The binder covers a short helix of a bacterial single-stranded DNA-binding protein, along with the neighboring strands and parts of the C-terminal tail. This surface mixes exposed backbone and nonpolar patches with charged side chains.

Target sequence: MLKITAIGNLTNDVELKMNEATGKPYAILRIASDRRYKDKDGNRLTDFISIKVRGPLAERCAAFAWKGCKLAASGDFETITFADEPERQPGFLIKATEVEFLSPRRAEDAASSMPAEGVDELAA

Starting antibody Fv: VH: QITLKESGPTLVKPTQTLTLTCTFSGFSLNKIGIFVSWIRQPPGKALEWLASIYSDDSEENNPSLKSRLTVTKDTSKNQVVLTMTNMDPVDTATYYCARMVLRRGLGFYLDVWGQGTLVTVSS VL: DIQMTQSPSSLSTSVGDRVTITCRASQGFNIPLAWYQQKPGKAPKLLIYATSRLQSGVASRFSGSGSGTDFTFTISSLQPEDVATYFCQQSFSLPYTFGQGTKLEIK

Predicted structure:
Amino acid sequence: MLKITAIGNLTNDVELKMNEATGKPYAILRIASDRRYKDKDGNRLTDFISIKVRGPLAERCAAFAWKGCKLAASGDFETITFADEPERQPGFLIKATEVEFLSPRRAEDAASSMPAEGVDELAA
Amino acid sequence: QITLKESGPTLVKPTQTLTLTCTFSGFSLNKIGIFVSWIRQPPGKALEWLASIYSDDSEENNPSLKSRLTVTKDTSKNQVVLTMTNMDPVDTATYYCARMVLRRGLGFYLDVWGQGTLVTVSS
Amino acid sequence: DIQMTQSPSSLSTSVGDRVTITCRASQGFNIPLAWYQQKPGKAPKLLIYATSRLQSGVASRFSGSGSGTDFTFTISSLQPEDVATYFCQQSFSLPYTFGQGTKLEIK
């Protein structure tokens, strides 16, 4: 059992997808987390990690997260293998059970940073 | 075009189980970001969220009532069913079902409500 | 839990007046807020979502604003049909919670 907590800034807006086998919504989030130290030239060093969210948690992420917002995710650290590419190095992600949204949200800023495409169409 | 309607008993005795059905039209629960929620309003008091059921069969319940609530759905009948056990006179309220929609980056909102049904719990 | 506190609890004013109702969240910053209108004997109707966005089909005299934990709902010029109780609501954190309501009457 591997547990992980990560804090960072979301790199993309949330895209909800549906698992066809289960009918459950999911999303893959990616966050950027800066290291506490810089390289020899004074540049920031940044780590990236993928986070899988499912079910109601995925829908909450779509509702309350946006590109650049800060969030914390906790869950299991899992490796990903690629059966059709067995020589490819394994990937990894956080299978999140909990997400906390850490950025203050300004309605105008959030609206201007989110594409309006498709959002109002869900209401129809 | 989009409608919801609550149906079920209007009088329930203490300790009995309440079952309410929400029948809706004009939308489907097969789509991501469209949910049905149950809300109640005791006479002269604030609205209280009870539960929501998602596009899969997962549900979220008000923690104060979690042990008493079950929500199920039948997408082929466009129905959502609330079951609430061990009714008490303090549960007397108008019960609403409503459509909750996800607006990406903006939150969740109850954009269409049923007319409500008054449920009285008395001996 | 996030508690929503509305002010005032009731308000009596004249047709044509500007009406302002406030809502305060006990915690959270810039949470997205909804405002609902409930006429006597009827179900609530969504007026404002995402703090300041007008729901389709809602008159332009209604507006919302806010930042931090403090939110306002405004009717720019009160009309007779606006007699109702008004509620704010947060859907950011479970359980979802509503303000206790503001009853609006005409003198």

All structures and effects on binding described here are computed, not measured. Numbering is sequential along each chain. Binder residues are marked VH or VL, and all others belong to the target.

## Variant 1: VH R99I + G107K

VH R99I + G107K, both in CDR-H3, is expected to reduce affinity sharply. In the starting design, VH Arg99 only grazes Ala123, while VH Gly107 makes a backbone hydrogen bond to Ala63 of the helix. The variant cannot be placed reliably on the target. A lysine may not fit so close to the helix, but either substitution could be responsible.

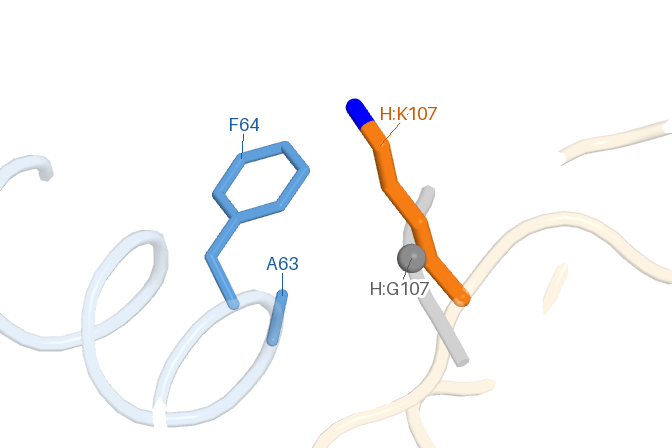
VH G107K near target Ala63 and Phe64, with the old side chain in gray, the new one in orange and target residues in blue. Here and below, any dashes link polar atoms that lie close in one sampled model; only those that persist from model to model count as bonds in the text.

## Variant 2: VH G33D + V101T

VH G33D + V101T is predicted to be tolerated, without benefit. In CDR-H1, VH Gly33 bonds through its backbone to Glu59, whereas the aspartate merely brushes Gly118. VH position 101 makes no lasting contact either way. New packing of VH Tyr54 on Glu59 and VH Glu60 on Pro56 may offset the lost bond. The starting design stays.

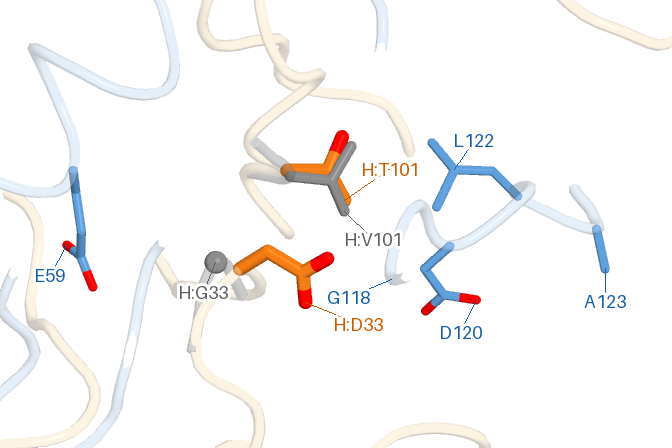
VH G33D + V101T with target Glu59, Gly118, Asp120, Leu122 and Ala123.

## Variant 3: VL N30G

VL N30G, in CDR-L1, is expected to enhance affinity. The asparagine lies against target Arg105 and bonds to its backbone. Glycine gives up most of that contact, but neighboring VL Ile31 now forms a backbone bond with Arg105 and packs against it and Arg106. Glycine's flexibility probably lets the loop settle along the tail. This becomes the best design so far.

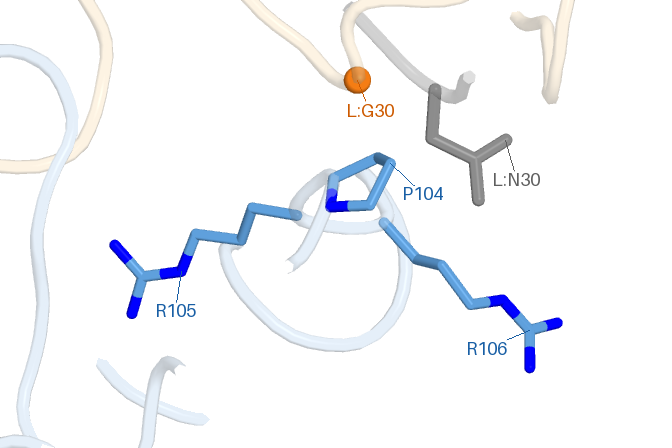
VL N30G beside target Pro104, Arg105 and Arg106.

## Variant 4: VL Y49F + F92D

The pair VL Y49F + F92D is computed to be unfavorable. VL Phe92, in CDR-L3, rests on Phe64 and Phe101 and bonds through its backbone to Arg60; aspartate keeps only faint contact with Arg60 and Phe64. The framework substitution at VL 49 adds just a light touch on Ala116. Placing a charge against an aromatic patch is the likelier cause, though it is not tested alone.

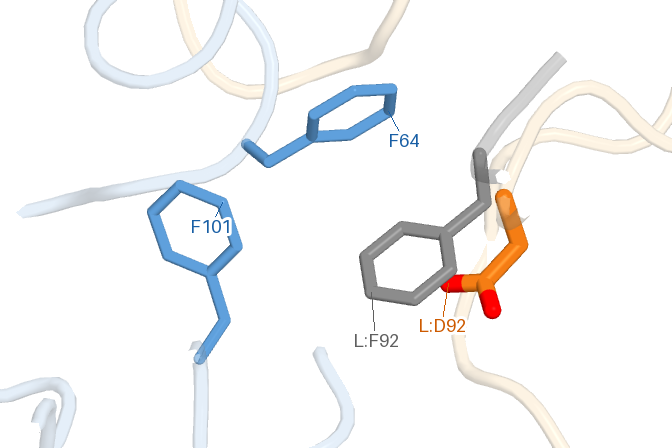
VL F92D with target Phe64 and Phe101.

## Variant 5: VH S58D + VL G30N

Combining VH S58D + VL G30N is predicted to be damaging. VH Asp58, in CDR-H2, gains a salt bridge to Lys24 and lies more firmly on Pro56 than serine does. VL Asn30 recovers its bond to target Arg105, but the VL Ile31 backbone bond disappears, as does the salt bridge from VH Arg103 to Asp120. Undoing variant 3 could explain the result, leaving the aspartate's own effect uncertain.

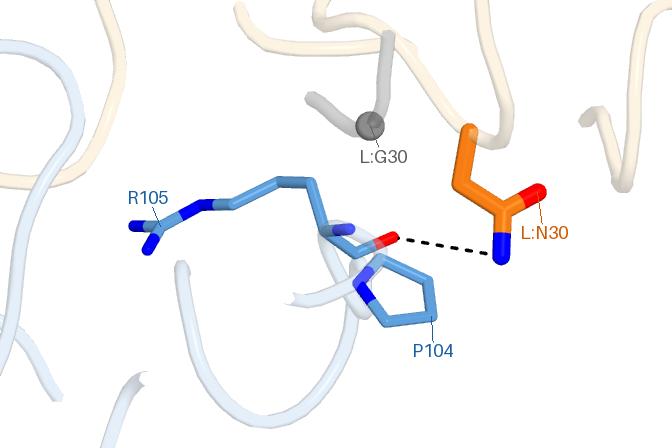
VL G30N beside target Pro104 and Arg105.

## Variant 6: VH G105R

VH G105R, in CDR-H3, is expected to reduce affinity. The glycine backbone bonds to Ala62, Ala63 and target Arg105. Arginine adds a salt bridge to Asp13 but retains only the Ala62 bond. The VH Arg103 salt bridge and VL Ile31 backbone bond also go, so in this background the new charge pair seems to cost more than it returns.

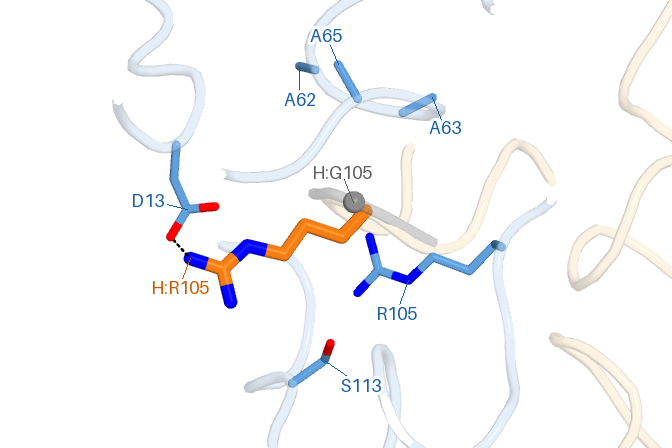
VH G105R among target Asp13, Ala62, Ala63 and Arg105.

## Variant 7: VL F29D

The effect of VL F29D is computed to be neutral. Aspartate packs against Pro104, which the phenylalanine hardly reaches, and VH Gly33 regains a backbone bond to Glu59. Meanwhile, VL Ile31 loses its hold on target Arg105 and Arg106. Gains and losses appear to cancel, and the best design so far is unchanged.

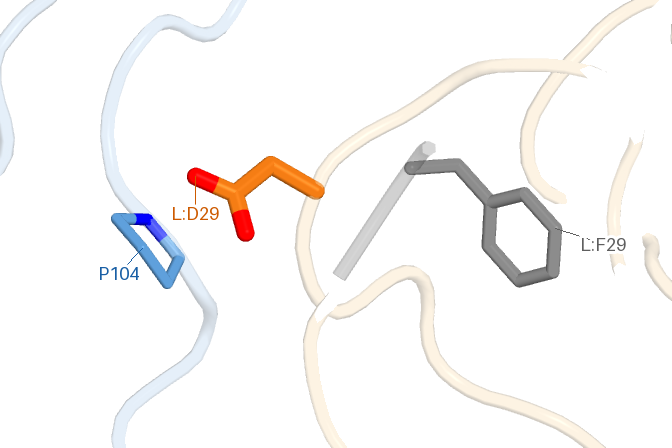
VL F29D at target Pro104, with the old binder laid onto the new pose.

## Variant 8: VH L102H

VH L102H is predicted to be damaging. This CDR-H3 leucine sits on Glu59, Ala62 and Ala63. Histidine hydrogen-bonds to Glu59 and still touches the alanines, but VH Gly105 and VH Leu106 lose their backbone bonds to Ala63, and VH Arg103 loses Asp120. The rigid ring may nudge the loop out of register with the helix.

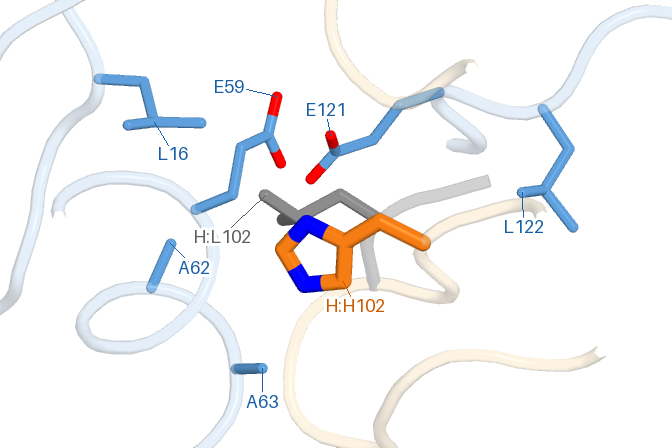
VH L102H with target Leu16, Glu59, Ala62 and Ala63.

## Variant 9: VH L102N

At the same position, VH L102N is computed to be favorable. Where leucine offers only packing, asparagine hydrogen-bonds to both the side chain and backbone of Glu59 while resting on Ala63. VH Gly33 and VH Tyr54 also gain contact with Glu59. The compact amide seems to supply polar partners without the disturbance seen with histidine. It is carried forward with VL N30G.

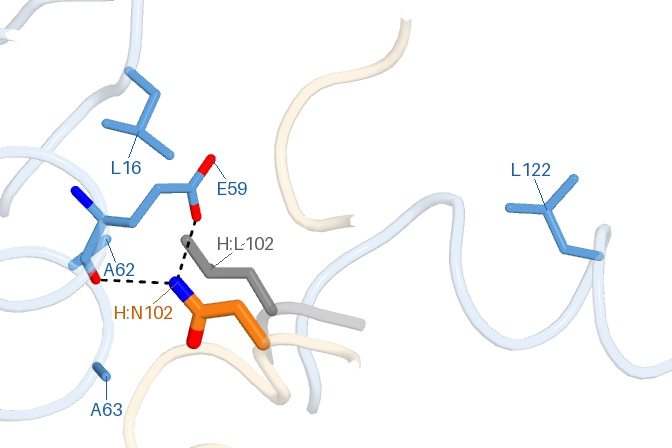
VH L102N with target Leu16, Glu59, Ala62 and Ala63.

## Variant 10: VH R104P

Reduced affinity is expected from VH R104P. The arginine lies against Ala62 and Ala116, spanning helix and tail, while proline only skims Ala62. The lost packing is a plausible cause, and proline may also constrain CDR-H3 awkwardly.

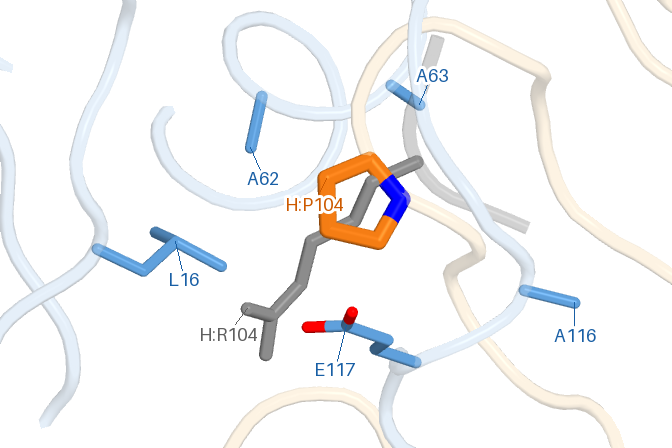
VH R104P near target Ala62, Ala63 and Ala116.

## Variant 11: VH F35K

VH F35K, in CDR-H1, is predicted to be severely damaging. Phenylalanine covers Pro56 and Glu59 at the start of the helix, and with lysine no dependable complex emerges. Although Glu59 offers an opposite charge, the site appears to need the ring's broad nonpolar surface, which may also support the binder's own loops.

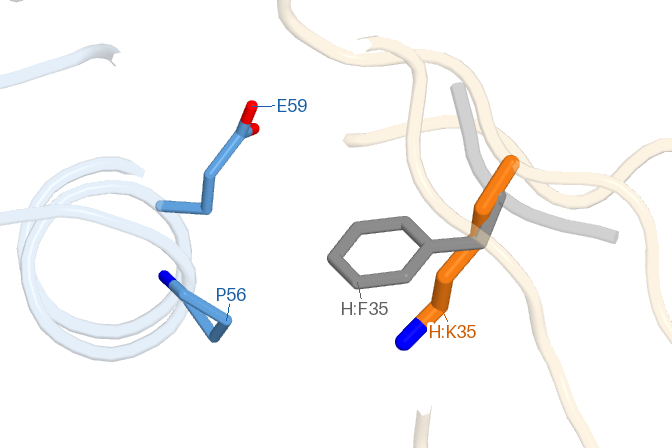
VH F35K beside target Pro56 and Glu59.

## Variant 12: VH R104P + G105R

Together, VH R104P + G105R are computed to be unfavorable. Proline again forfeits the packing on Ala116. VH Arg105 keeps the backbone bonds to Ala62 and Ala63, pairs with Asp13 and reaches Ser113 and Pro115, but it also approaches the positive charge of target Arg105. Repulsion may contribute, though variant 10 suggests that the proline could suffice.

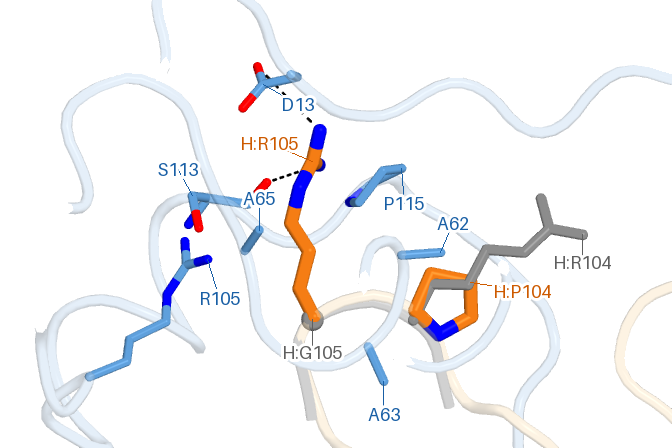
VH R104P + G105R among target Asp13, Ala62, Ala63, Arg105, Ser113 and Pro115.

## Variant 13: VL R53K

VL R53K, in CDR-L2, is expected to leave affinity about the same. Arginine hydrogen-bonds to the backbone of Ala110, whereas lysine has only glancing contact with Ala111. That bond to the tail seems dispensable, at least when the charge is preserved. The substitution is not kept.

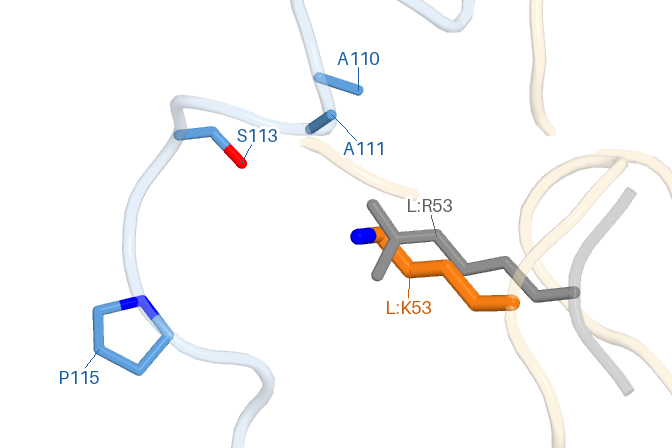
VL R53K near target Ala110, Ala111, Ser113 and Pro115.

## Variant 14: VH S58V

VH S58V is computed to be strongly unfavorable. Valine keeps serine's packing on Pro56 and adds Lys24, which also gains a salt bridge from VH Asp57. These contacts do not explain the result. One possibility is that a branched side chain suits the CDR-H2 backbone poorly.

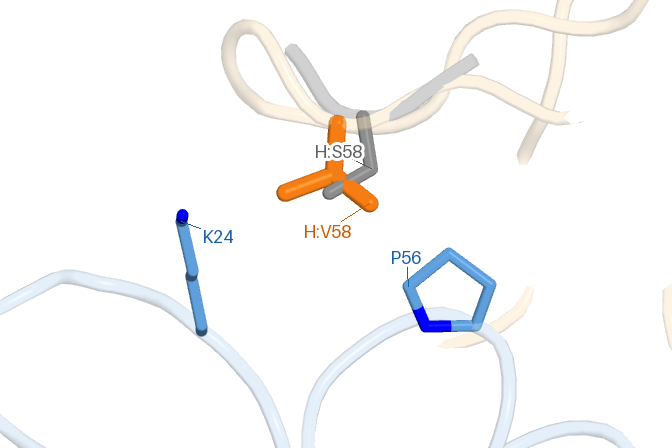
VH S58V with target Lys24 and Pro56.

## Variant 15: VH G105R + VL F29D

VH G105R + VL F29D is predicted to be advantageous. VH Arg105 pairs with Asp13 and lies against Trp66 while preserving glycine's backbone bonds to Ala62, Ala63 and target Arg105. VL Asp29 packs against Pro104 and gains a backbone bond to target Arg105, as VL Ile31 loses its packing on the tail.

Neither substitution helps alone in variants 6 and 7, but those lack VH Asn102. The gain may therefore reflect the pairing, the changed background or both. Both substitutions join the best design so far.

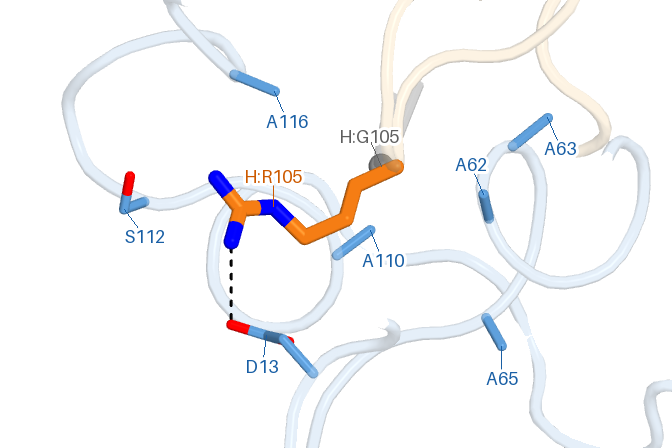
VH G105R among target Asp13, Ala62, Ala63 and Ala65.

## Variant 16: VH F108K

A large drop in affinity is expected with VH F108K. This CDR-H3 ring spreads over Glu59, Arg60, Ala63 and Phe64, and the lysine variant yields no trustworthy placement. Lysine probably cannot cover that face of the helix, and it would bring a positive charge near Arg60.

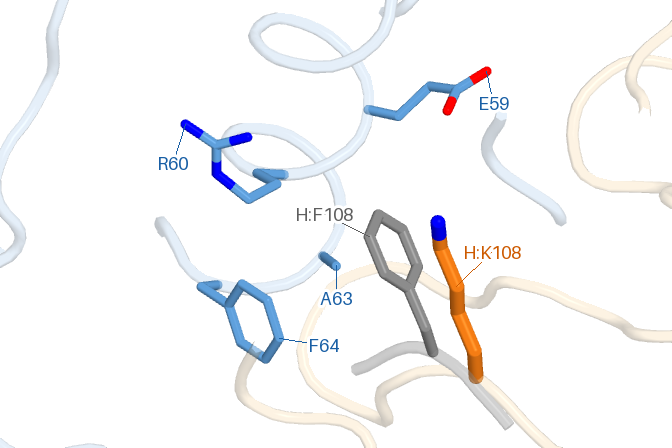
VH F108K with target Glu59, Arg60, Ala63 and Phe64.

## What the target wants

The best design overall is variant 15, carrying VH L102N + G105R and VL F29D + N30G. It is computed to be far more favorable than the start, and its interface is modelled with confidence.

Final sequences: VH: QITLKESGPTLVKPTQTLTLTCTFSGFSLNKIGIFVSWIRQPPGKALEWLASIYSDDSEENNPSLKSRLTVTKDTSKNQVVLTMTNMDPVDTATYYCARMVNRRRLGFYLDVWGQGTLVTVSS VL: DIQMTQSPSSLSTSVGDRVTITCRASQGDGIPLAWYQQKPGKAPKLLIYATSRLQSGVASRFSGSGSGTDFTFTISSLQPEDVATYFCQQSFSLPYTFGQGTKLEIK

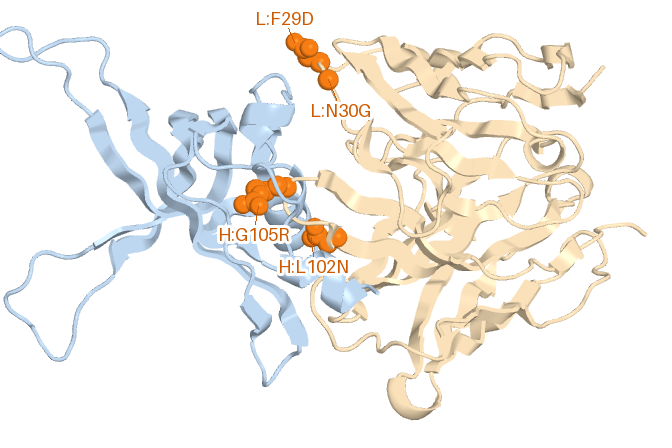
The whole final complex, with the target in pale blue, the binder in pale orange and side chains that differ from the start as orange spheres.

The predictions favor a binder centered on the helix from Pro56 to Phe64. Aromatic side chains suit VH 35 and VH 108, and probably VL 92. A small amide at VH 102 serves Glu59 better than leucine or histidine, while the backbone of VH 105 to 107 bonds to Ala62 and Ala63.

Around that core, they favor glycine at VL 30, arginine over proline at VH 104, and probably an intact salt bridge from VH Arg103 to Asp120. Arginine at VH 105 is favored only in the design that also has VL Asp29 and VH Asn102, so these are best kept together. VL 53 accepts either arginine or lysine.

The predictions argue against replacing the core aromatics with charged residues, putting valine at VH 58, or combining VH R99I + G107K. An added salt bridge or hydrogen bond does not by itself signal higher predicted affinity. It looks most useful when the backbone bonds between CDR-H3 and the helix survive.